User: The target is an anti-sigma factor antagonist from Streptomycetaceae.

Target sequence: MAVNGNDFRTAVSRWDGQVTVAITGEIDLATAAELESRVKECLAHRPRRIDLDFAQVRFCDCSGAHTLERLHHQAQEEGVVLKVTDVRAPIVARLFDLSGLADLVDG

Starting minibinder: SEEKVEKLLKKISKSNKKFAKEFEEVKTPEGKIKLLKGQIKKLDKFIKEFKKELKKIPESEKKKELKKEYKIIKYYREALKELLEEAKEELAAQ

This is the structural model for those sequences.
């Protein structure tokens, strides 16, 4: 299913009550909905922690930021630690700082 | 109108996504400065149009959602301004 030109992908790995969702590509209106659905599936299993691995995320727009905010709030309500890890794209890092999502980011 | 604001949101997202791809590839501070200035200028125009069209919409839950989108677009512009200052500092250090 790899599509280099349309390369949004997620891969879920699970170990010892921790979940990692590795995200590749761009988070926009269409892909933010897909990401939200995948993370909600993970939340339904009530892990201790979900890491959203952003190492391969090149772009995140307003839809992405809003979706992450909603997911963070939902995880808090359910007692699940949700974090964004390994943000490498400078634009994404700055957006998170300015938009009040810095607490979501784990260095 | 709400439709016009929604079309504008899509246009802004497309513009920012194209910029992000180009910015990832540029390696020189001069190139970064050029791309950042160009995109900031585009966002200035988009933000003005967004604000104008948003004022035309009656208060509603949908308008509250659109106001949140407007705020995030302004944060994106501020992020670009911060990156612009960094690129200028990088150039001055050469």
């Amino acid at each position: 299913m790899a599509v280099n030109g349309n390369d949004f992908r997620t891969a879920v790995s699970r170990w010892d009550g921790q979940v990692t969702v590795a995200i590749t590509g761009e988070i926009d209106l269409a892909t933010a909905a897909e990401l939200e659905s995948r993370v909600k599936e993970c939340l339904a299993h009530r892990p201790r922690r979900i890491d959203l691995d952003f190492a391969q995320v090149r772009f995140c727009d307003c839809s992405g930021a809003h979706t992450l905010e909603r997911l963070h709030h939902q995880a808090q309500e359910e007692g699940v630690v949700l974090k964004v890890t390994d943000v490498r794209a400078p634009i994404v890092a700055r957006l998170f700082d300015l938009s009040g999502l810095a607490d979501l980011v784990d260095g | 109108s709400e439709e016009k604001v929604e079309k504008l949101l899509k246009k802004i997202s497309k513009s920012n996504k194209k910029f992000a791809k180009e910015f990832e590839e540029v390696k020189t501070p001069e190139g970064k400065i050029k791309l950042l200035k160009g995109q900031i200028k585009k966002l200035d125009k988009f933000i003005k149009e967004f604000k104008k069209e948003l004022k035309k919409i009656p208060e509603s839950e949908k308008k509250k959602e659109l106001k949140k989108e407007y705020k995030i677009i302004k944060y994106y512009r501020e992020a670009l301004k911060e990156l612009l200052e960094e690129a200028k500092e990088e150039l001055a250090a050469q």

Every structure and outcome here is a computed view of the interface, not a lab measurement.

Would L83->M with E86->D, both in binder helix 3, disrupt binding?

Model: Yes, binding is predicted to suffer. Originally L83 rests against target I91 and R94, while E86 forms a salt bridge with R94. The variant has no reliable modelled pose, so its contacts cannot explain the result or single out either edit. The starting design remains the incumbent, the best so far.

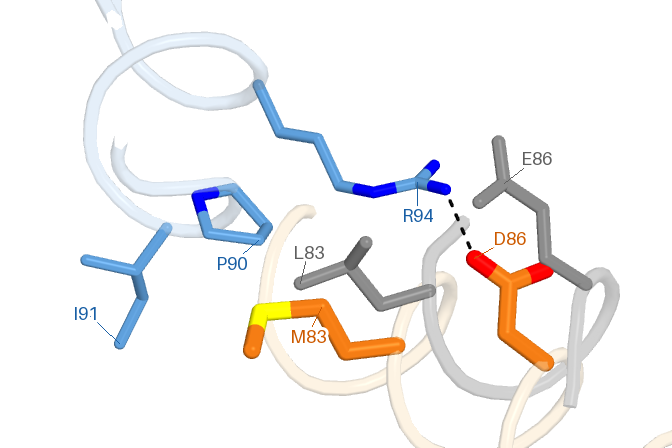
Binder edits L83->M and E86->D near target P90, I91 and R94, with old side chains gray, new ones orange and target residues blue. Only one of the repeated predictions is pictured each time, with dashes for its possible hydrogen bonds; the text follows the consensus of the predictions, so the two can differ.

User: Consider E69->S in helix 3. Does it raise, lower or preserve binding?

Model: It raises predicted binding greatly. The glutamate only grazes target C62 and S63, whereas serine settles against C62 and hydrogen bonds to target H66. A short polar side chain seems to fit this helix face better than a long acid. The variant becomes the incumbent.

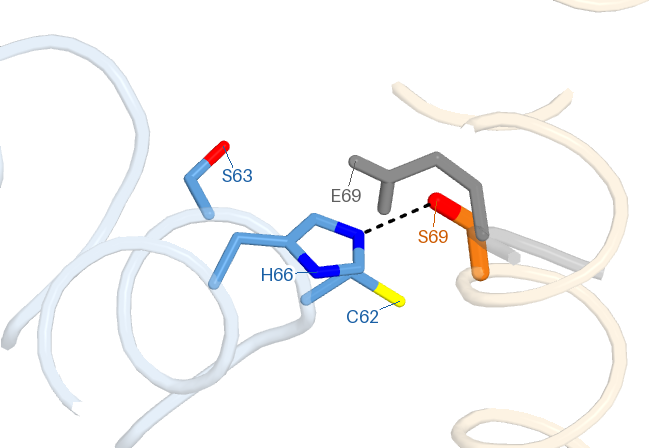
Binder edit E69->S beside target C62, S63 and H66.

User: Would you expect S13->N, in helix 1, to destabilise the complex?

Model: Yes, the complex is likely destabilised. Serine hydrogen bonds to D61 in a target loop. Asparagine still touches D61 but loses that bond, perhaps because its longer side chain misplaces the donor. S13 stays.

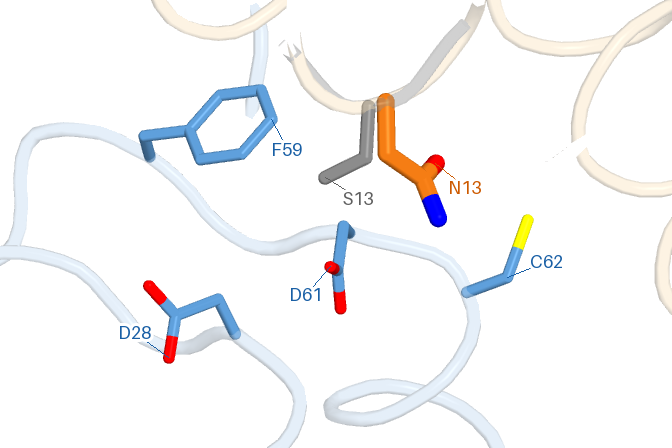
Binder edit S13->N near target D28, F59, D61 and C62.

User: Is the E86->V variant a stronger binder?

Model: No, it is predicted to be much weaker. Valine cannot replace the salt bridge to target R94 and finds no lasting contact, and binder L83 also slips off R94. The combined loss may explain the drop. The incumbent keeps E86.

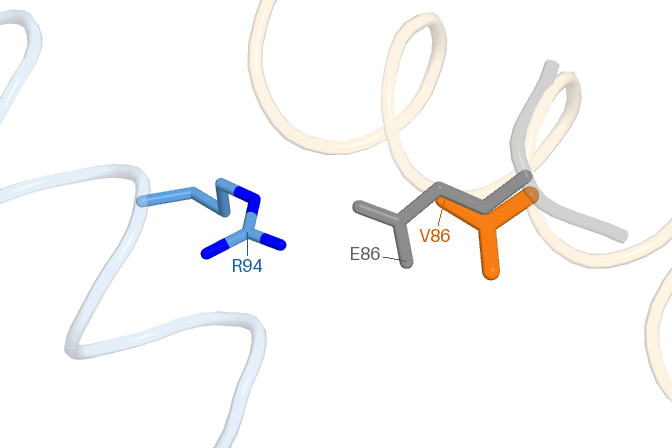
Binder edit E86->V with target R94.

User: Would K17->E, in helix 1, disrupt binding?

Model: Yes, the prediction is weaker binding. Lysine lies along target E26, D28 and F59, forming a salt bridge with D28. Glutamate still touches E26 and F59, but puts a negative charge near both target acids, probably trading attraction for repulsion. The edit is dropped.

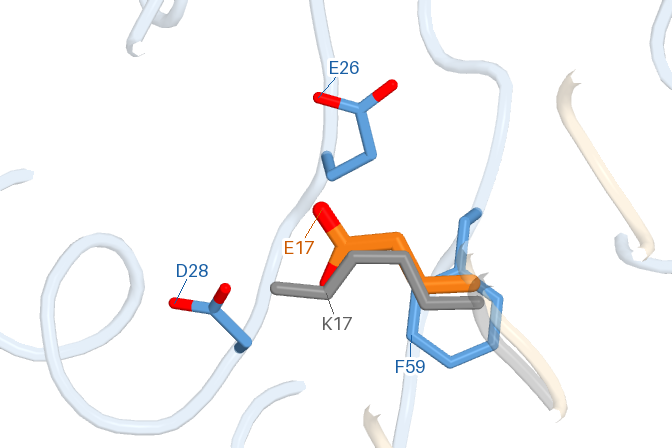
Binder edit K17->E among target E26, D28 and F59.

User: Consider K21->R, a turn further along. Does binding rise, fall or hold?

Model: It is predicted to rise. In the incumbent, lysine only brushes target E26, while arginine forms a salt bridge with it. The longer reach and broad charged tip plausibly make the pairing easier. R21 joins S69 in the new incumbent.

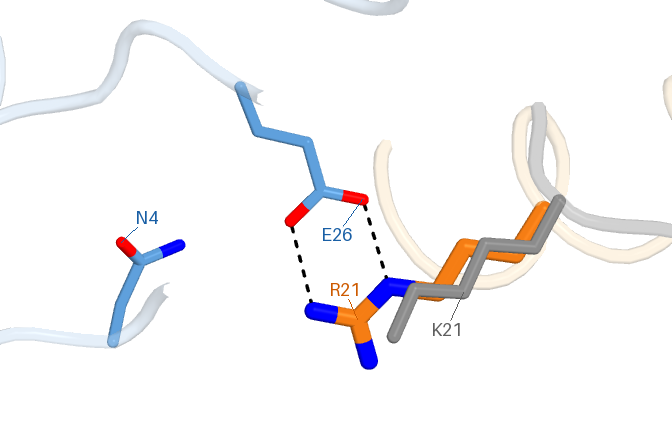
Binder edit K21->R near target N4 and E26.

User: Would you expect K17->S to destabilise the complex?

Model: Yes, it is likely less stable. Serine hydrogen bonds to target E26 and still meets F59, but the D28 salt bridge goes, as does the one between binder E24 and target R58. Together with K17->E, this suggests the acidic loop prefers a positive charge here. K17 stays.

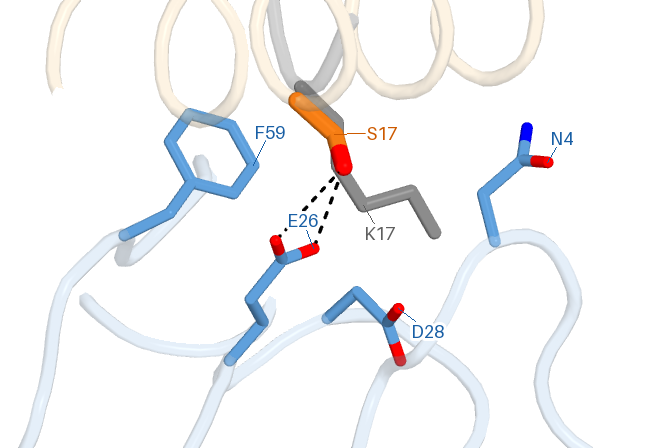
Binder edit K17->S near target N4, E26, D28 and F59.

User: Is the K68->R variant, changed in helix 3, a stronger binder?

Model: No, it is expected to bind about as well. Either side chain forms a salt bridge with the target's E69. Arginine adds contact with target H66, while binder E24 loses its packing against target R58. The incumbent is unchanged.

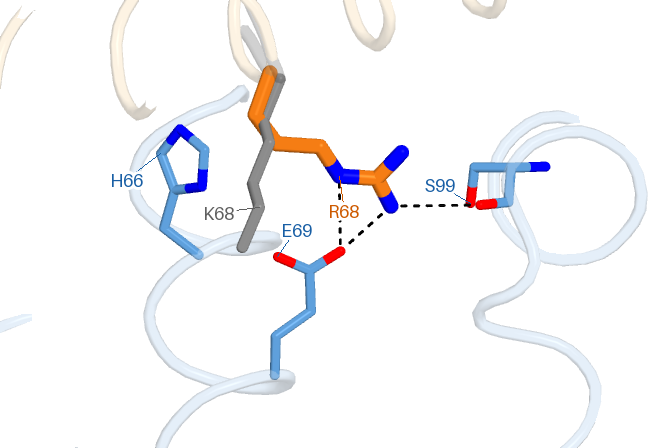
Binder edit K68->R near target H66, E69 and S99.

User: Would F19->R with E24->R, both in helix 1, disrupt binding?

Model: Yes, modelled binding weakens. F19 leans on target I91, a nonpolar contact that arginine does not maintain. R24 still touches target R58, but like charges now meet where there was a salt bridge. Either edit could be responsible, and neither is kept.

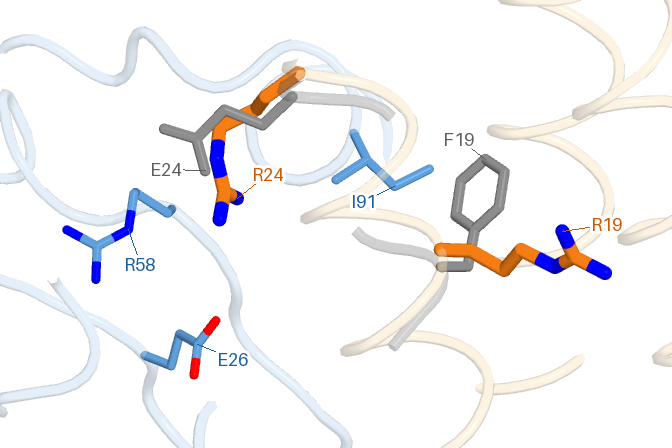
Binder edits F19->R and E24->R with target E26, R58 and I91.

User: Consider F23->Y in helix 1. Does it raise, lower or preserve binding?

Model: It preserves predicted binding. Both rings make only glancing contact with target I91, so the added hydroxyl seems to matter little. The incumbent keeps F23.

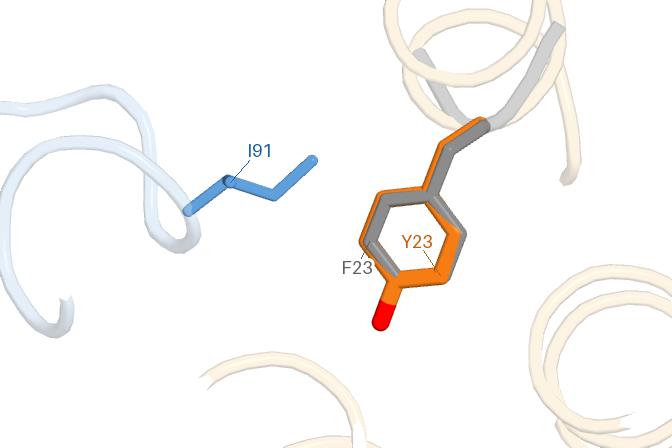
Binder edit F23->Y beside target I91.

User: Would you expect S13->V in helix 1 with Y75->M in helix 3 to destabilise the complex?

Model: Yes, it is likely far less stable. Valine touches target D61 but has no hydroxyl to bond with it. Methionine covers target L98 and S99, as tyrosine does. Binder K17 gains a salt bridge with target E26, but binder E24 lets go of target R58, and binder S69 loses its bond to target H66. The damage is too widespread to assign to one edit, and both are dropped.

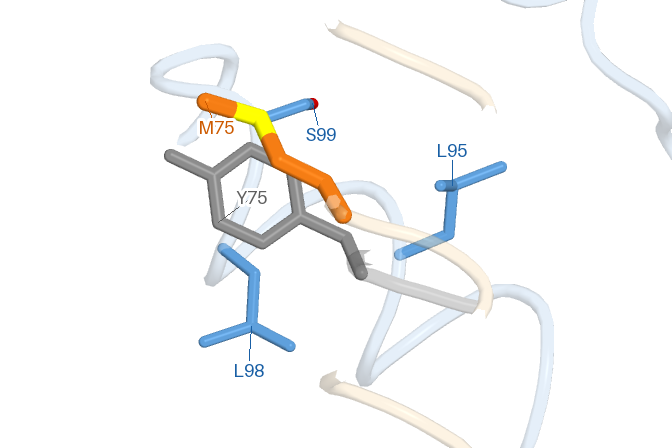
Binder edit Y75->M near target L95, L98 and S99.

User: Is the variant with A20->Y in helix 1 and E86->F a stronger binder?

Model: No, its predicted binding is far weaker. Alanine sits against target F59. Tyrosine also reaches target I91 and hydrogen bonds to the R58 backbone, while F86 gives up the R94 salt bridge for no steady contact. Binder K68 gains target H66, but binder F19, E24 and Y76 lose their packing against target I91, R58 and F59, respectively. Crowding by tyrosine may contribute, though this step cannot separate the edits. Neither is kept.

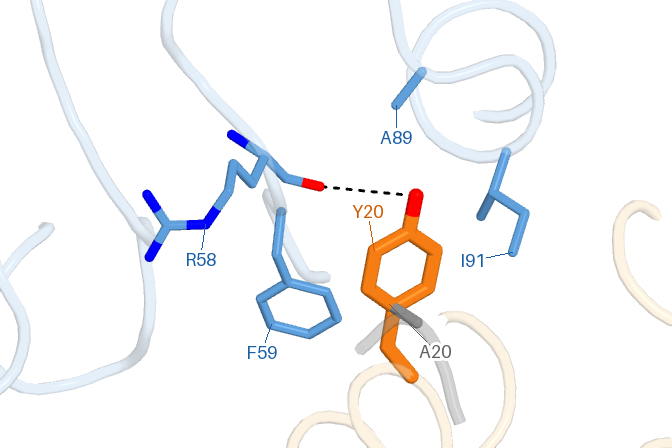
Binder edit A20->Y near target R58, F59, A89 and I91.

User: Would F19->L with E86->K disrupt binding?

Model: No, binding looks undisturbed in the prediction. Leucine only skims target I91, lysine loses the link to target R94, and binder L83 gains contact with target P90. The R94 salt bridge is therefore apparently dispensable in this setting, and its loss alone may not explain E86->V. The incumbent stands.

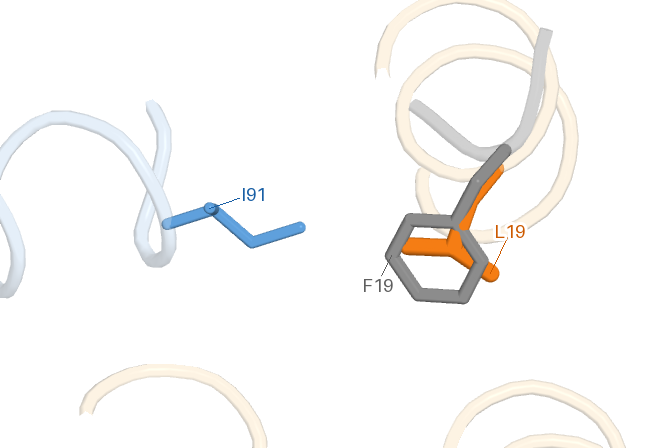
Binder edit F19->L beside target I91.

User: Consider Y75->W. Does binding rise, fall or hold?

Model: It is predicted to fall. Tryptophan lies against target L98 and S99 just as tyrosine does, and binder K68 even gains contact with target H66. These contacts do not explain the decline. Y75 stays.

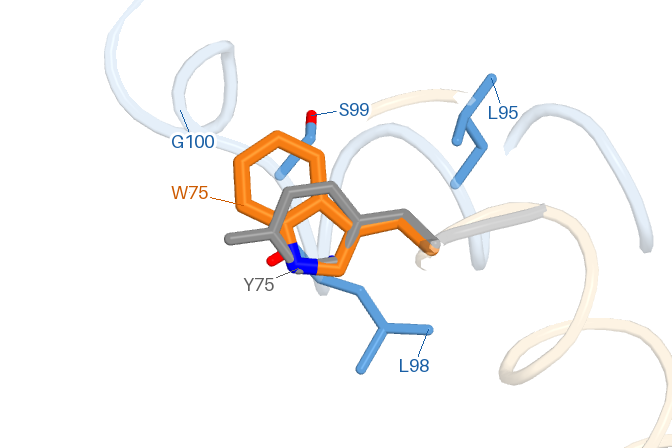
Binder edit Y75->W near target L95, L98, S99 and G100.

User: Would you expect A20->M to destabilise the complex?

Model: Yes, a large loss of stability is predicted. Methionine keeps contact with target F59 and extends to I91, but binder E24 loses its packing against target R58, and binder E82 against target L98. As with tyrosine, extra bulk here seems to displace other contacts. A20 stays.

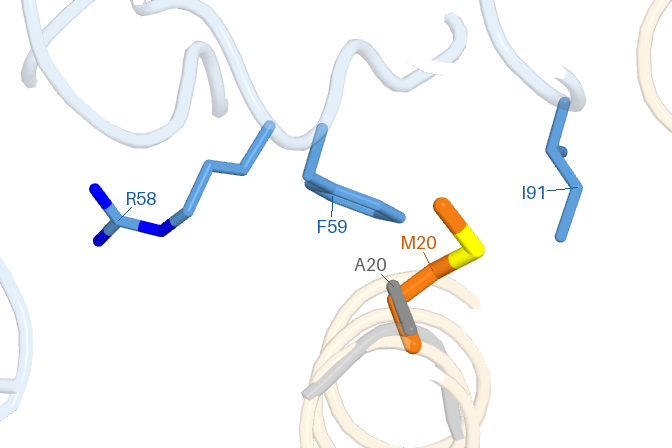
Binder edit A20->M among target R58, F59 and I91.

User: Is the variant with I72->F and E78->D, both in helix 3, a stronger binder?

Model: Yes, it is predicted to be stronger. Isoleucine touches only target C62, whereas phenylalanine spreads across D61, C62, A65 and L95. Either acid at binder position 78 scarcely reaches target L98. Binder L83 gains target P90, while binder A20 and I73 lose target F59 and C62, respectively. The ring filling a largely nonpolar patch is a plausible cause, but neither edit is tested alone. Both enter the incumbent.

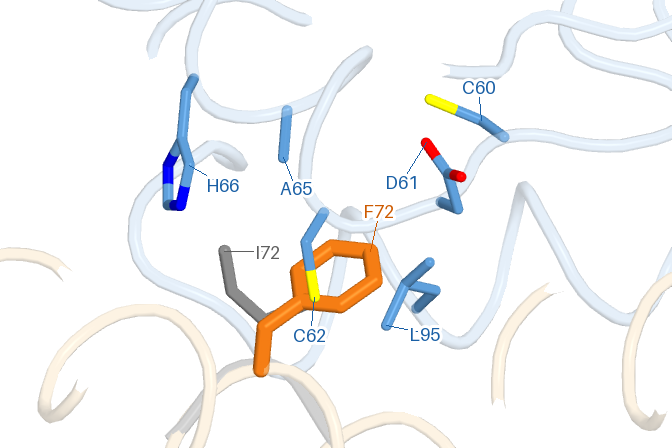
Binder edit I72->F among target C60, D61, C62, A65, H66 and L95.

User: Which design is best overall?

Model: This last incumbent, carrying K21->R, E69->S, I72->F and E78->D. Its modelled interface is confident, and it is predicted to bind far better than the start.

Final sequence: SEEKVEKLLKKISKSNKKFAREFEEVKTPEGKIKLLKGQIKKLDKFIKEFKKELKKIPESEKKKELKKSYKFIKYYRDALKELLEEAKEELAAQ

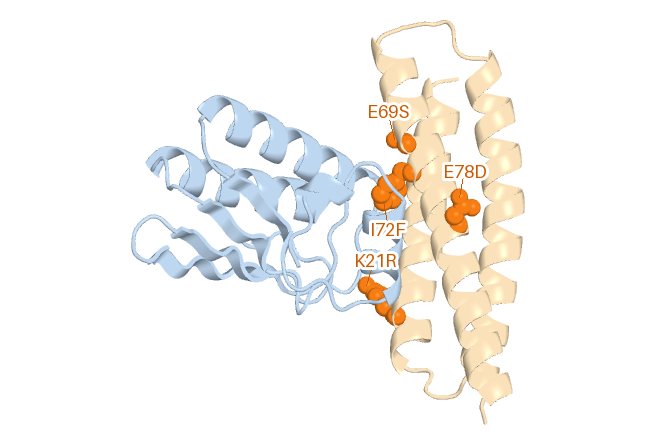
The whole final complex, with the target pale blue, the binder pale orange and side chains that differ from the start as orange spheres.

User: What does this target want from a binder?

Model: On binder helix 1, the predictions favor polar partners for the target's loops: serine at 13 for D61, lysine at 17 for D28 and arginine at 21 for E26. Binder E24 pairs with target R58, and a small alanine suits position 20.

On helix 3, they favor serine at 69 facing target C62 and H66, and phenylalanine at 72, supported only alongside D78, over C62, A65 and L95. Binder Y75 covers target L98 and S99, Y76 meets F59, I91 and L95, and L80 and L83 add nonpolar contact with I91. Binder E82 and E86 pair with target R94, although E86 is not always essential.

The predictions argue against bulk at binder position 20, an acid or serine at 17, losing the hydrogen bond at 13, tryptophan at 75 and valine at 86. A positive charge facing target R58 also looks unfavorable, though it appears only alongside another edit.